The binder covered a patch of loops and strands on the Ig-like domain of mouse striated muscle-specific serine/threonine-protein kinase. Leucine and proline loop residues formed a nonpolar area on one side, while aromatic strand residues and acidic side chains lay on the other.

Target sequence: PRFESIMEDVEVGPGETARFAVVVEGKPLPDIMWYKDEVLLAESNHVSFVYEENECSLVLLSAGSQDGGVYTCTARNLAGEVSCKAELS

Starting minibinder, 94 residues: SEAELAREFRRELRELIAEAREVLDRAIEAGKAVGDEFALEILQFKIYYSQLVAVANDPNASADILRNERTRARRRLRRLKKFAEEVEEAARRQ

Co-folded model of the target and the binder:
């Protein structure tokens, strides 16, 4: 797989919603994994994964100072794996 | 409650399994007419289907694990449907 668009650094105020987005291309359909500071993320009331066509988004609701850090998106299929990173501040 | 959420998520996963099975079988059948053109993509969708079944049948899966699988399964099913149409069209051109 490959990224047609990579994440960019995000700056948000307290309580605002933060969004990281990638556009992922490749066959077979890639699996998408999201990390914060190298720790795999799971969906919760605070963290949402949104998938529309080839656009894949990580959405953080009501962001606070504890959400600051480096986020990684990894796309993987049987043909390979690619990653990109961006920072939330 | 956690138990109520898990039961509802598991019910939804079973519905996704049934639909995904049907669409995957269509793709596999159509794929026979086109040789190896779609073989790697079919294999990947078989793997995704097996993962969905494994999570849905895991009695110890938390509501969060079931929720995550539902998100992945919904995306994968939408893309599997488009893929199955591609394979069927290719098969009709053979």
């Amino acid at each position: 797989p490959r990224f047609e668009s990579i994440m960019e650094d995000v700056e948000v105020g307290p309580g605002e919603t933060a969004r990281f987005a990638v556009v992922v291309e490749g066959k077979p359909l890639p699996d998408i994994m999201w990390y914060k500071d190298e720790v795999l993320l799971a969906e919760s009331n605070h963290v949402s994964f949104v998938y529309e066509e080839n656009e894949c988004s990580l959405v953080l609701l009501s962001a606070g100072s504890q959400d600051g850090g480096v986020y990684t998106c990894t796309a993987r299929n049987l043909a390979g794996e690619v990653s990109c990173k961006a920072e939330l501040s | 409650s956690e138990a109520e959420l898990a039961r509802e998520f598991r019910r939804e996963l079973r519905e996704l399994i049934a639909e995904a099975r049907e669409v995957l079988d269509r793709a596999i059948e159509a794929g026979k007419a086109v040789g190896d053109e779609f073989a790697l993509e079919i294999l990947q969708f078989k793997i995704y289907y097996s993962q969905l079944v494994a999570v849905a049948n895991d009695p110890n899966a938390s509501a969060d694990i079931l929720r995550n699988e539902r998100t992945r399964a919904r995306r994968r099913l939408r893309r599997l449907k488009k893929f199955a149409e591609e394979v069927e069209e290719a098969a009709r051109r053979q």

All structures and binding changes described here were computed, not measured.

In the starting model, binder helix 2 lay against target P28, L29 and L78, while helix 3 reached target E43, Y51 and E53. Each variant was made from, and compared with, the best design so far, called the baseline. Mutations always refer to the binder.

## Variant 1: Y48L and R72N

The Y48L and R72N changes seemed to hurt predicted binding badly. Binder Y48, on helix 2, had rested against target L29 and D31 and hydrogen-bonded to their backbone, whereas binder R72, on helix 3, only grazed D31. The variant had no reliable pose. Leucine lacks tyrosine's ring and hydroxyl, a plausible cause, although this pair did not separate the mutations.

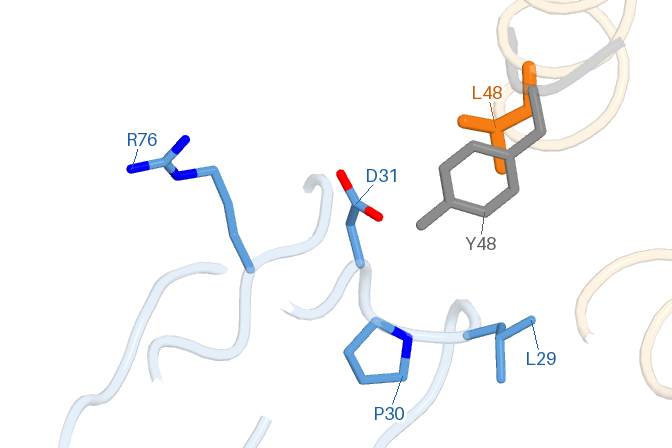
Y48L overlaid on the baseline pose near target L29 and D31, with the old side chain gray, the new one orange and target residues blue. Throughout, dashed lines are the polar contacts of just the one model drawn; a bond that most other predictions lack is treated as absent in the text.

## Variant 2: Y48N

With Y48N in place, the binder was predicted to fall far below the baseline. It could not be placed confidently, and this time position 48 alone was responsible. Asparagine can form hydrogen bonds, but is probably too short to reach the target backbone and cover L29 as tyrosine did.

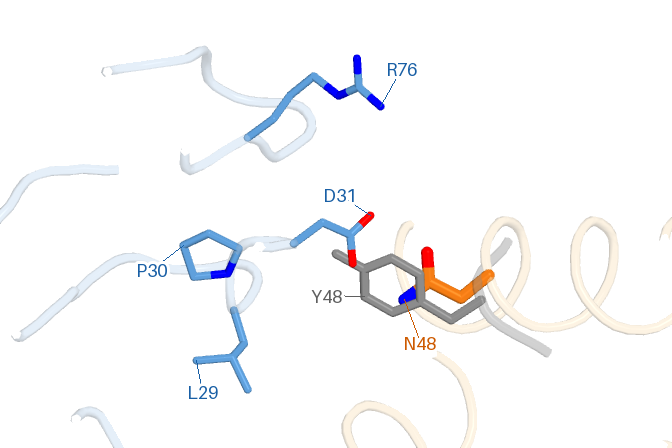
Y48N beside target L29, P30 and D31.

## Variant 3: E41Q and R75Y

The E41Q and R75Y variant, modelled with the target, was seemingly a stronger binder and became the baseline. On helix 2, Q41 lay against target K27 and P28, as glutamate had. On helix 3, Y75 kept arginine's contacts with target L29 and Y51, but hydrogen-bonded to the backbone of target E53 instead of P30. An aromatic ring may suit those largely nonpolar neighbours, though neither mutation was tested alone here.

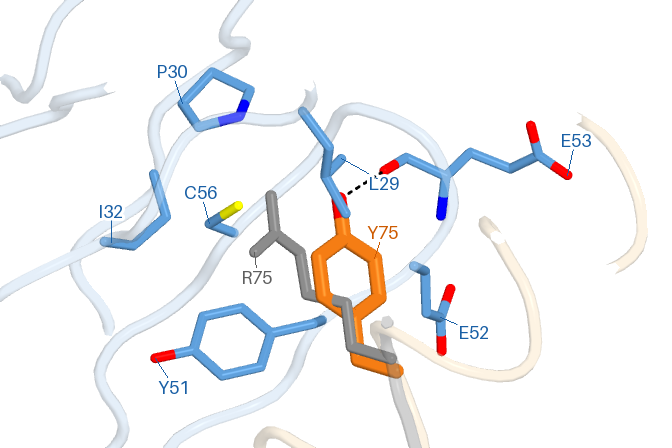
R75Y among target L29, P30, Y51 and E53.

## Variant 4: L40A, Q41D and T71N

Together, L40A, Q41D and T71N appeared to do great harm to computed binding. Binder L40 had nestled against target P28 and L78, which alanine hardly reached. D41 formed a salt bridge with target K27 but left P28. Binder T71 had hydrogen-bonded to target E43 and leaned on Y51, whereas asparagine only brushed Y51.

Elsewhere, binder I47 lost target L78, and binder Y75 and R78 lost their bonds to the target backbone. New contacts from binder N68 and R72 apparently could not compensate.

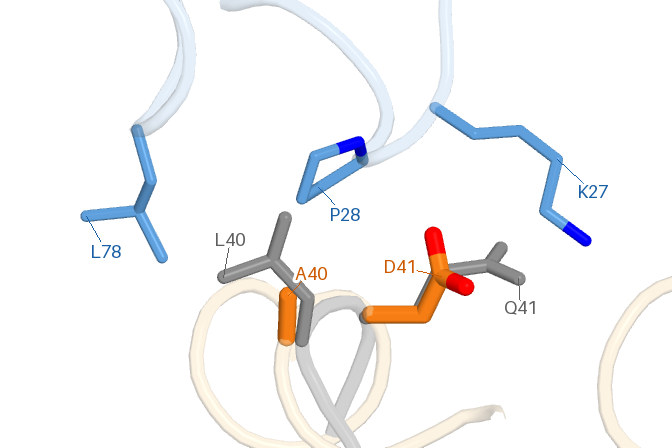
Q41D and L40A beside target K27, P28 and L78.

## Variant 5: Q41D, Q44F and R67W

Carrying Q41D, Q44F and R67W, the binder greatly underperformed the baseline in the prediction. No dependable pose emerged. Binder Q44 had fitted against target P28, N77 and L78 and hydrogen-bonded to the L78 backbone, which a phenylalanine side chain cannot do. Shortening Q41, or putting bulky tryptophan where R67 skimmed target E43 to N45, may also have contributed.

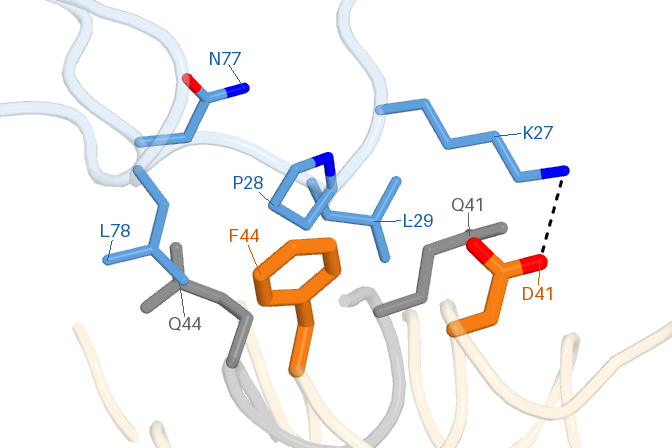
Q44F and Q41D near target K27, P28, N77 and L78.

## Variant 6: L40K, Y48N and R79K

Modelled in complex, the L40K, Y48N and R79K variant looked like a far weaker binder. Its placement was uncertain, and Y48N had already been very damaging alone, so little could be learned about the others. L40K brought charge to the nonpolar target P28 and L78. R79K replaced an arginine that lay along target L29 and hydrogen-bonded to N54 and the E53 backbone.

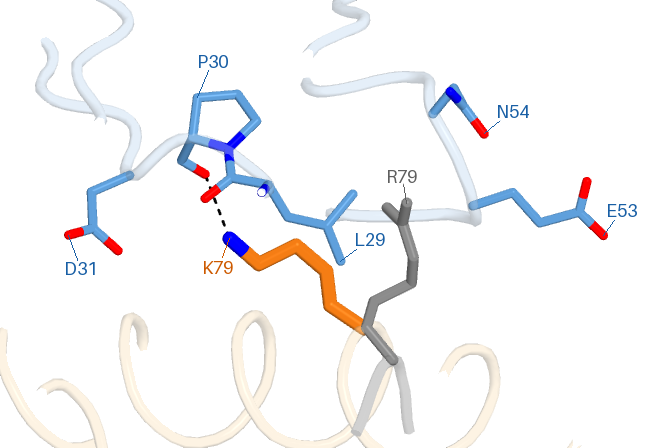
R79K near target L29, E53 and N54.

## Variant 7: N68T

The N68T change seemed to help predicted binding, and it joined E41Q and R75Y in the baseline. On helix 3, asparagine had scarcely reached target E43 and F49. Threonine hydrogen-bonded to the E43 backbone and packed against F49, suggesting that its hydroxyl and methyl groups matched this partly polar, partly aromatic spot. Nearby, binder D64 and R67 gained contacts along target E43 to N45, although binder E86 lost its salt bridge to target K27.

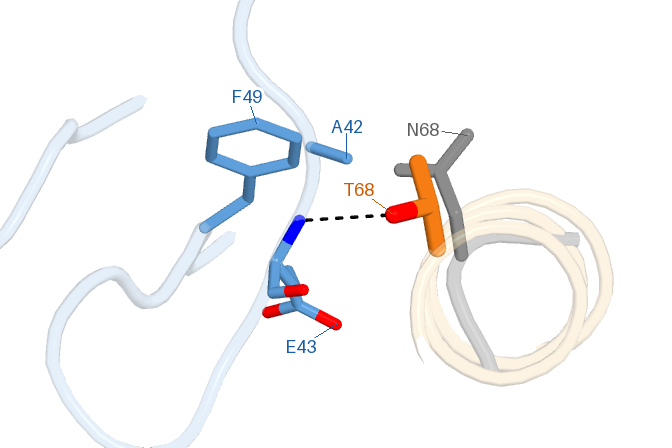
N68T beside target A42, E43 and F49.

## Variant 8: Q41E

With Q41E in place, the binder roughly matched the baseline in predicted binding, and Q41 stayed. Both side chains lay against target K27 and P28, and the bridge from binder E86 to K27 returned. Side-chain length may therefore have mattered more than the negative charge. The result also hinted that R75Y had supplied the gain in variant 3.

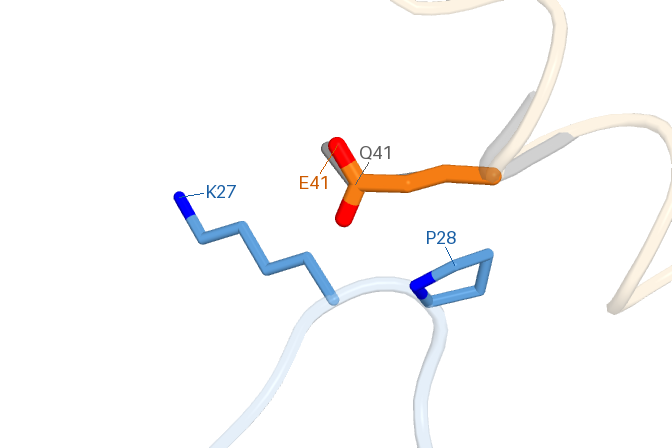
Q41E beside target K27 and P28.

## Variant 9: Q41E, Y75R and R76I

The Q41E, Y75R and R76I variant was seemingly a stronger binder when modelled, and all three mutations were carried forward. E41 kept its contacts, and binder E86 regained target K27. R75 still lay against target L29 and Y51, with its backbone hydrogen bond moving from E53 back to P30.

Binder R76 had formed a salt bridge with target D31, but I76 made no lasting target contact, and binder R72 paired with D31 in this design. Removing one of two neighbouring arginines might have eased repulsion, but R76I was not isolated and the contacts did not clearly explain the gain.

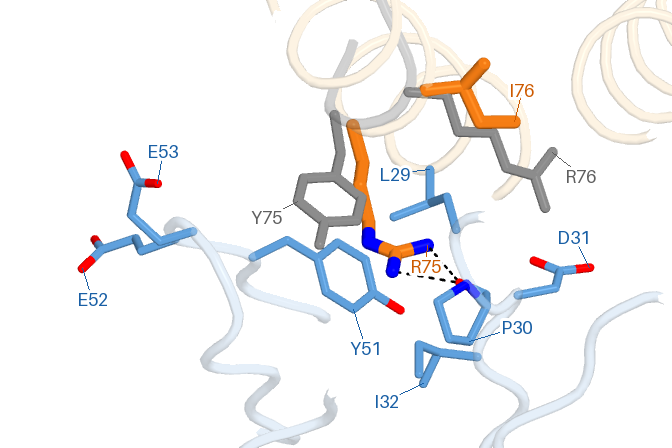
Y75R and R76I near target L29, P30, D31, Y51 and E53.

## Variant 10: E41S and L43S

The E41S and L43S changes appeared to weaken predicted binding severely. Binder E41 had covered target K27 and P28, and binder L43 had touched target L78. With serines there, no trustworthy pose was found. Such small polar side chains probably left helix 2 too little surface to press against these loops.

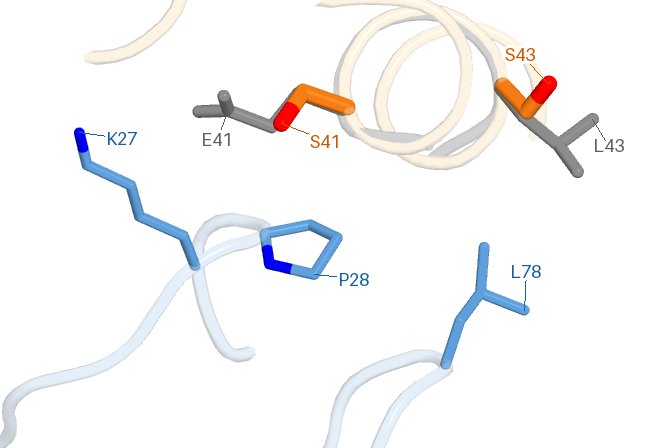
E41S and L43S overlaid on the baseline pose near target K27, P28 and L78.

## Variant 11: R67A, R75V and E86I

With R67A, R75V and E86I in place, computed binding trailed the baseline by a wide margin. The model settled on no clear arrangement. Binder R67 had hydrogen-bonded to target S44 and N45, R75 to the target P30 backbone, and E86 had paired with target K27. None of the nonpolar replacements could supply those interactions, so the damage may have been shared.

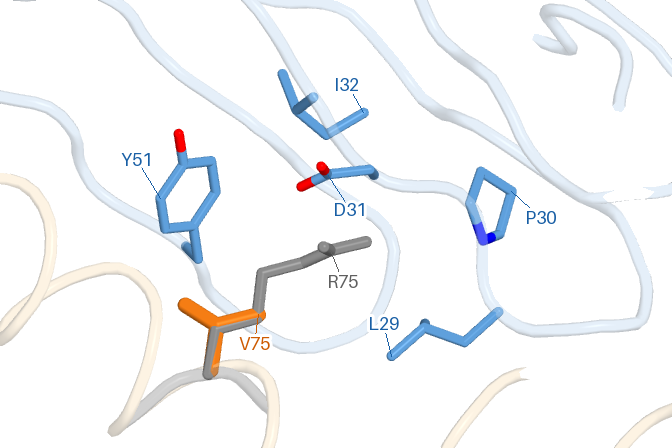
R75V overlaid on the baseline pose near target L29, P30 and Y51.

## Variant 12: T68N and R78I

The T68N and R78I variant, modelled with the target, appeared to bind far more weakly. It lacked a credible pose. T68N undid threonine's fit against target E43 and F49, and R78I removed the side chain that bonded to the target Y51 backbone. Earlier designs had docked with N68, which suggested that R78I added to the harm.

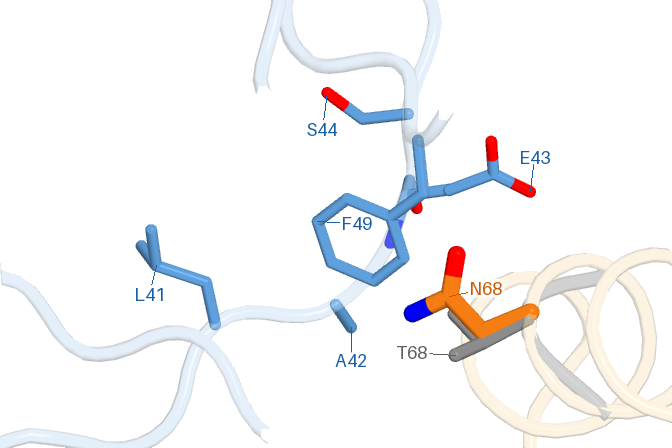
T68N overlaid on the baseline pose near target E43 and F49.

## Variant 13: E41R, R67K and T68V

Combining E41R, R67K and T68V seemed very costly to predicted binding. Without a reliable pose, only chemistry offered explanations. R41 put a positive charge near target K27, and K67 had less hydrogen-bonding reach toward target S44 and N45. V68 kept threonine's shape but lacked the hydroxyl for the target E43 backbone.

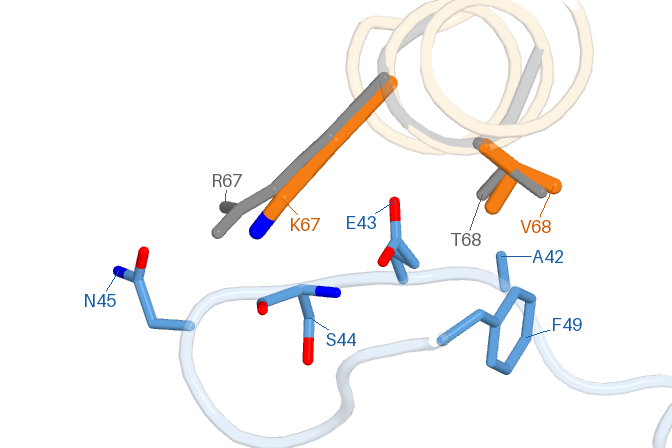
T68V and R67K overlaid on the baseline pose near target E43, S44, N45 and F49.

## Variant 14: T68R

With T68R alone, the binder was predicted to perform far worse than the baseline. It could not be docked with confidence. Threonine had sat against the target E43 backbone and the F49 ring, a space probably too tight for arginine.

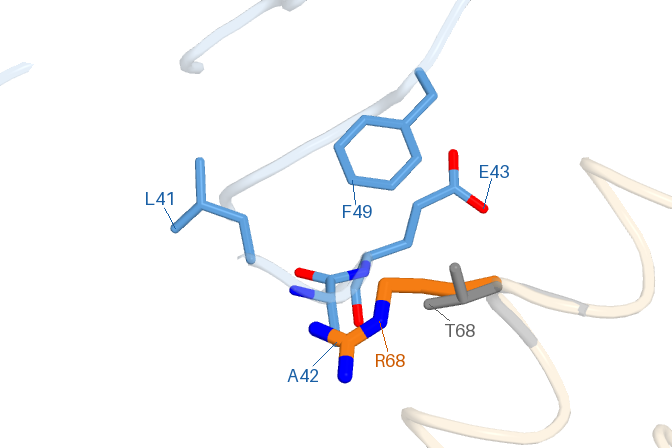
T68R overlaid on the baseline pose near target A42, E43 and F49.

## Variant 15: D64N and T71D

As modelled, the D64N and T71D variant was apparently a much weaker binder. Its position on the target was unresolved. Binder D64 had made only glancing contact with target A42 to S44, whereas T71 had hydrogen-bonded to target E43 and packed against F49 and Y51. Aspartate at 71 could repel E43 and sit poorly beside the rings, making it the likelier, though unproven, cause.

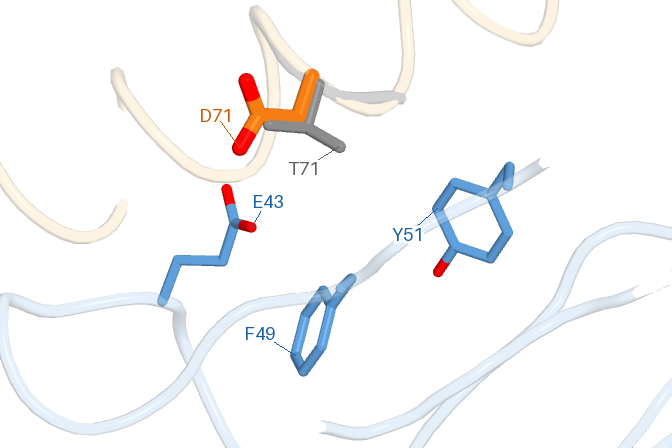
T71D overlaid on the baseline pose near target E43, F49 and Y51.

## Variant 16: T71M

The T71M change seemed to hurt computed binding greatly. Where threonine had engaged target E43, F49 and Y51, methionine held no consistent contact. It is longer and has no hydroxyl, so nonpolar character alone was apparently not enough here.

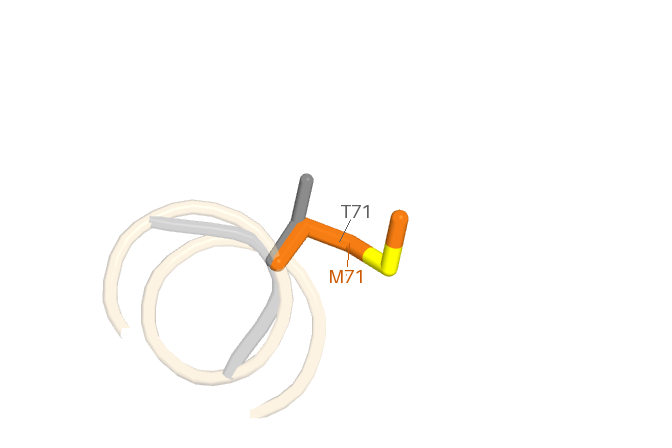
T71M with the baseline binder overlaid on the new pose, and no target residue near enough to draw.

## Variant 17: K82R

With K82R in place, predicted binding was about level with the baseline, so K82 was retained. Both residues formed a salt bridge from helix 3 to target E53, suggesting that either positive side chain would serve.

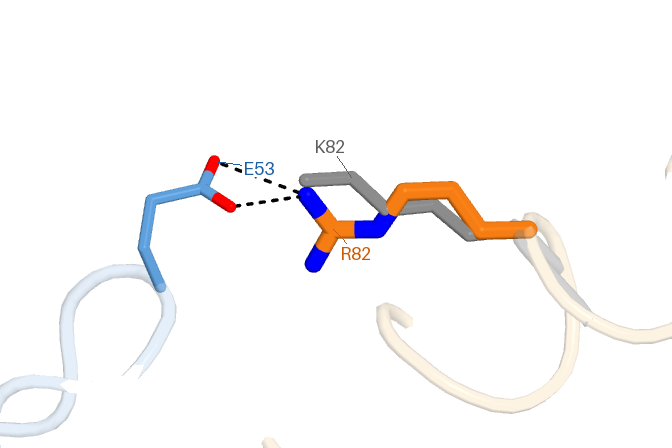
K82R beside target E53.

## The final design

Variant 9 was the overall best and was predicted to bind far better than the start, with a confidently modelled interface. Because positions 41 and 75 had reverted, it differed from the start only by N68T and R76I.

Final sequence: SEAELAREFRRELRELIAEAREVLDRAIEAGKAVGDEFALEILQFKIYYSQLVAVANDPNASADILRTERTRARRILRRLKKFAEEVEEAARRQ

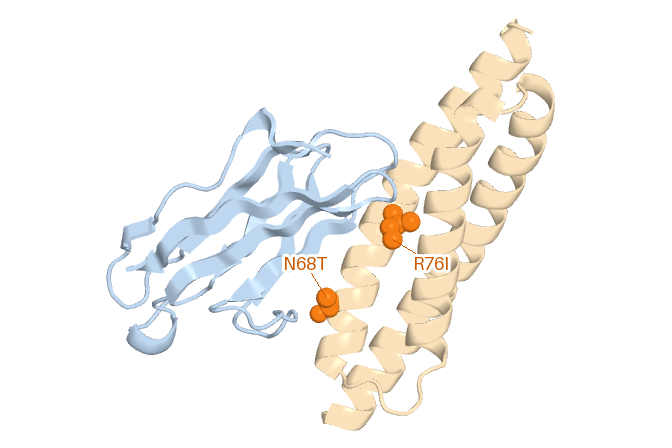
The final complex, with the target pale blue, the binder pale orange and side chains that differ from the start as orange spheres.

## What the predictions favored

The clearest preferences were at binder positions 48, 68 and 71. The predictions favored tyrosine at 48, reaching the backbone of target L29 and D31, and compact, hydroxyl-bearing threonines at 68 and 71, beside target E43 and F49.

Combined mutations gave less direct support for leucines at binder 40 and 43 against target L78, glutamine at 44, and arginines at 67, 78 and 79 for hydrogen bonds to the target backbone. The binder accepted glutamate or glutamine at 41, arginine or tyrosine at 75, and lysine or arginine at 82, while position 76 needed no salt bridge.

The predictions argued against shortening binder Y48, putting long or charged side chains at 68 or 71, and trimming the nonpolar face of helix 2.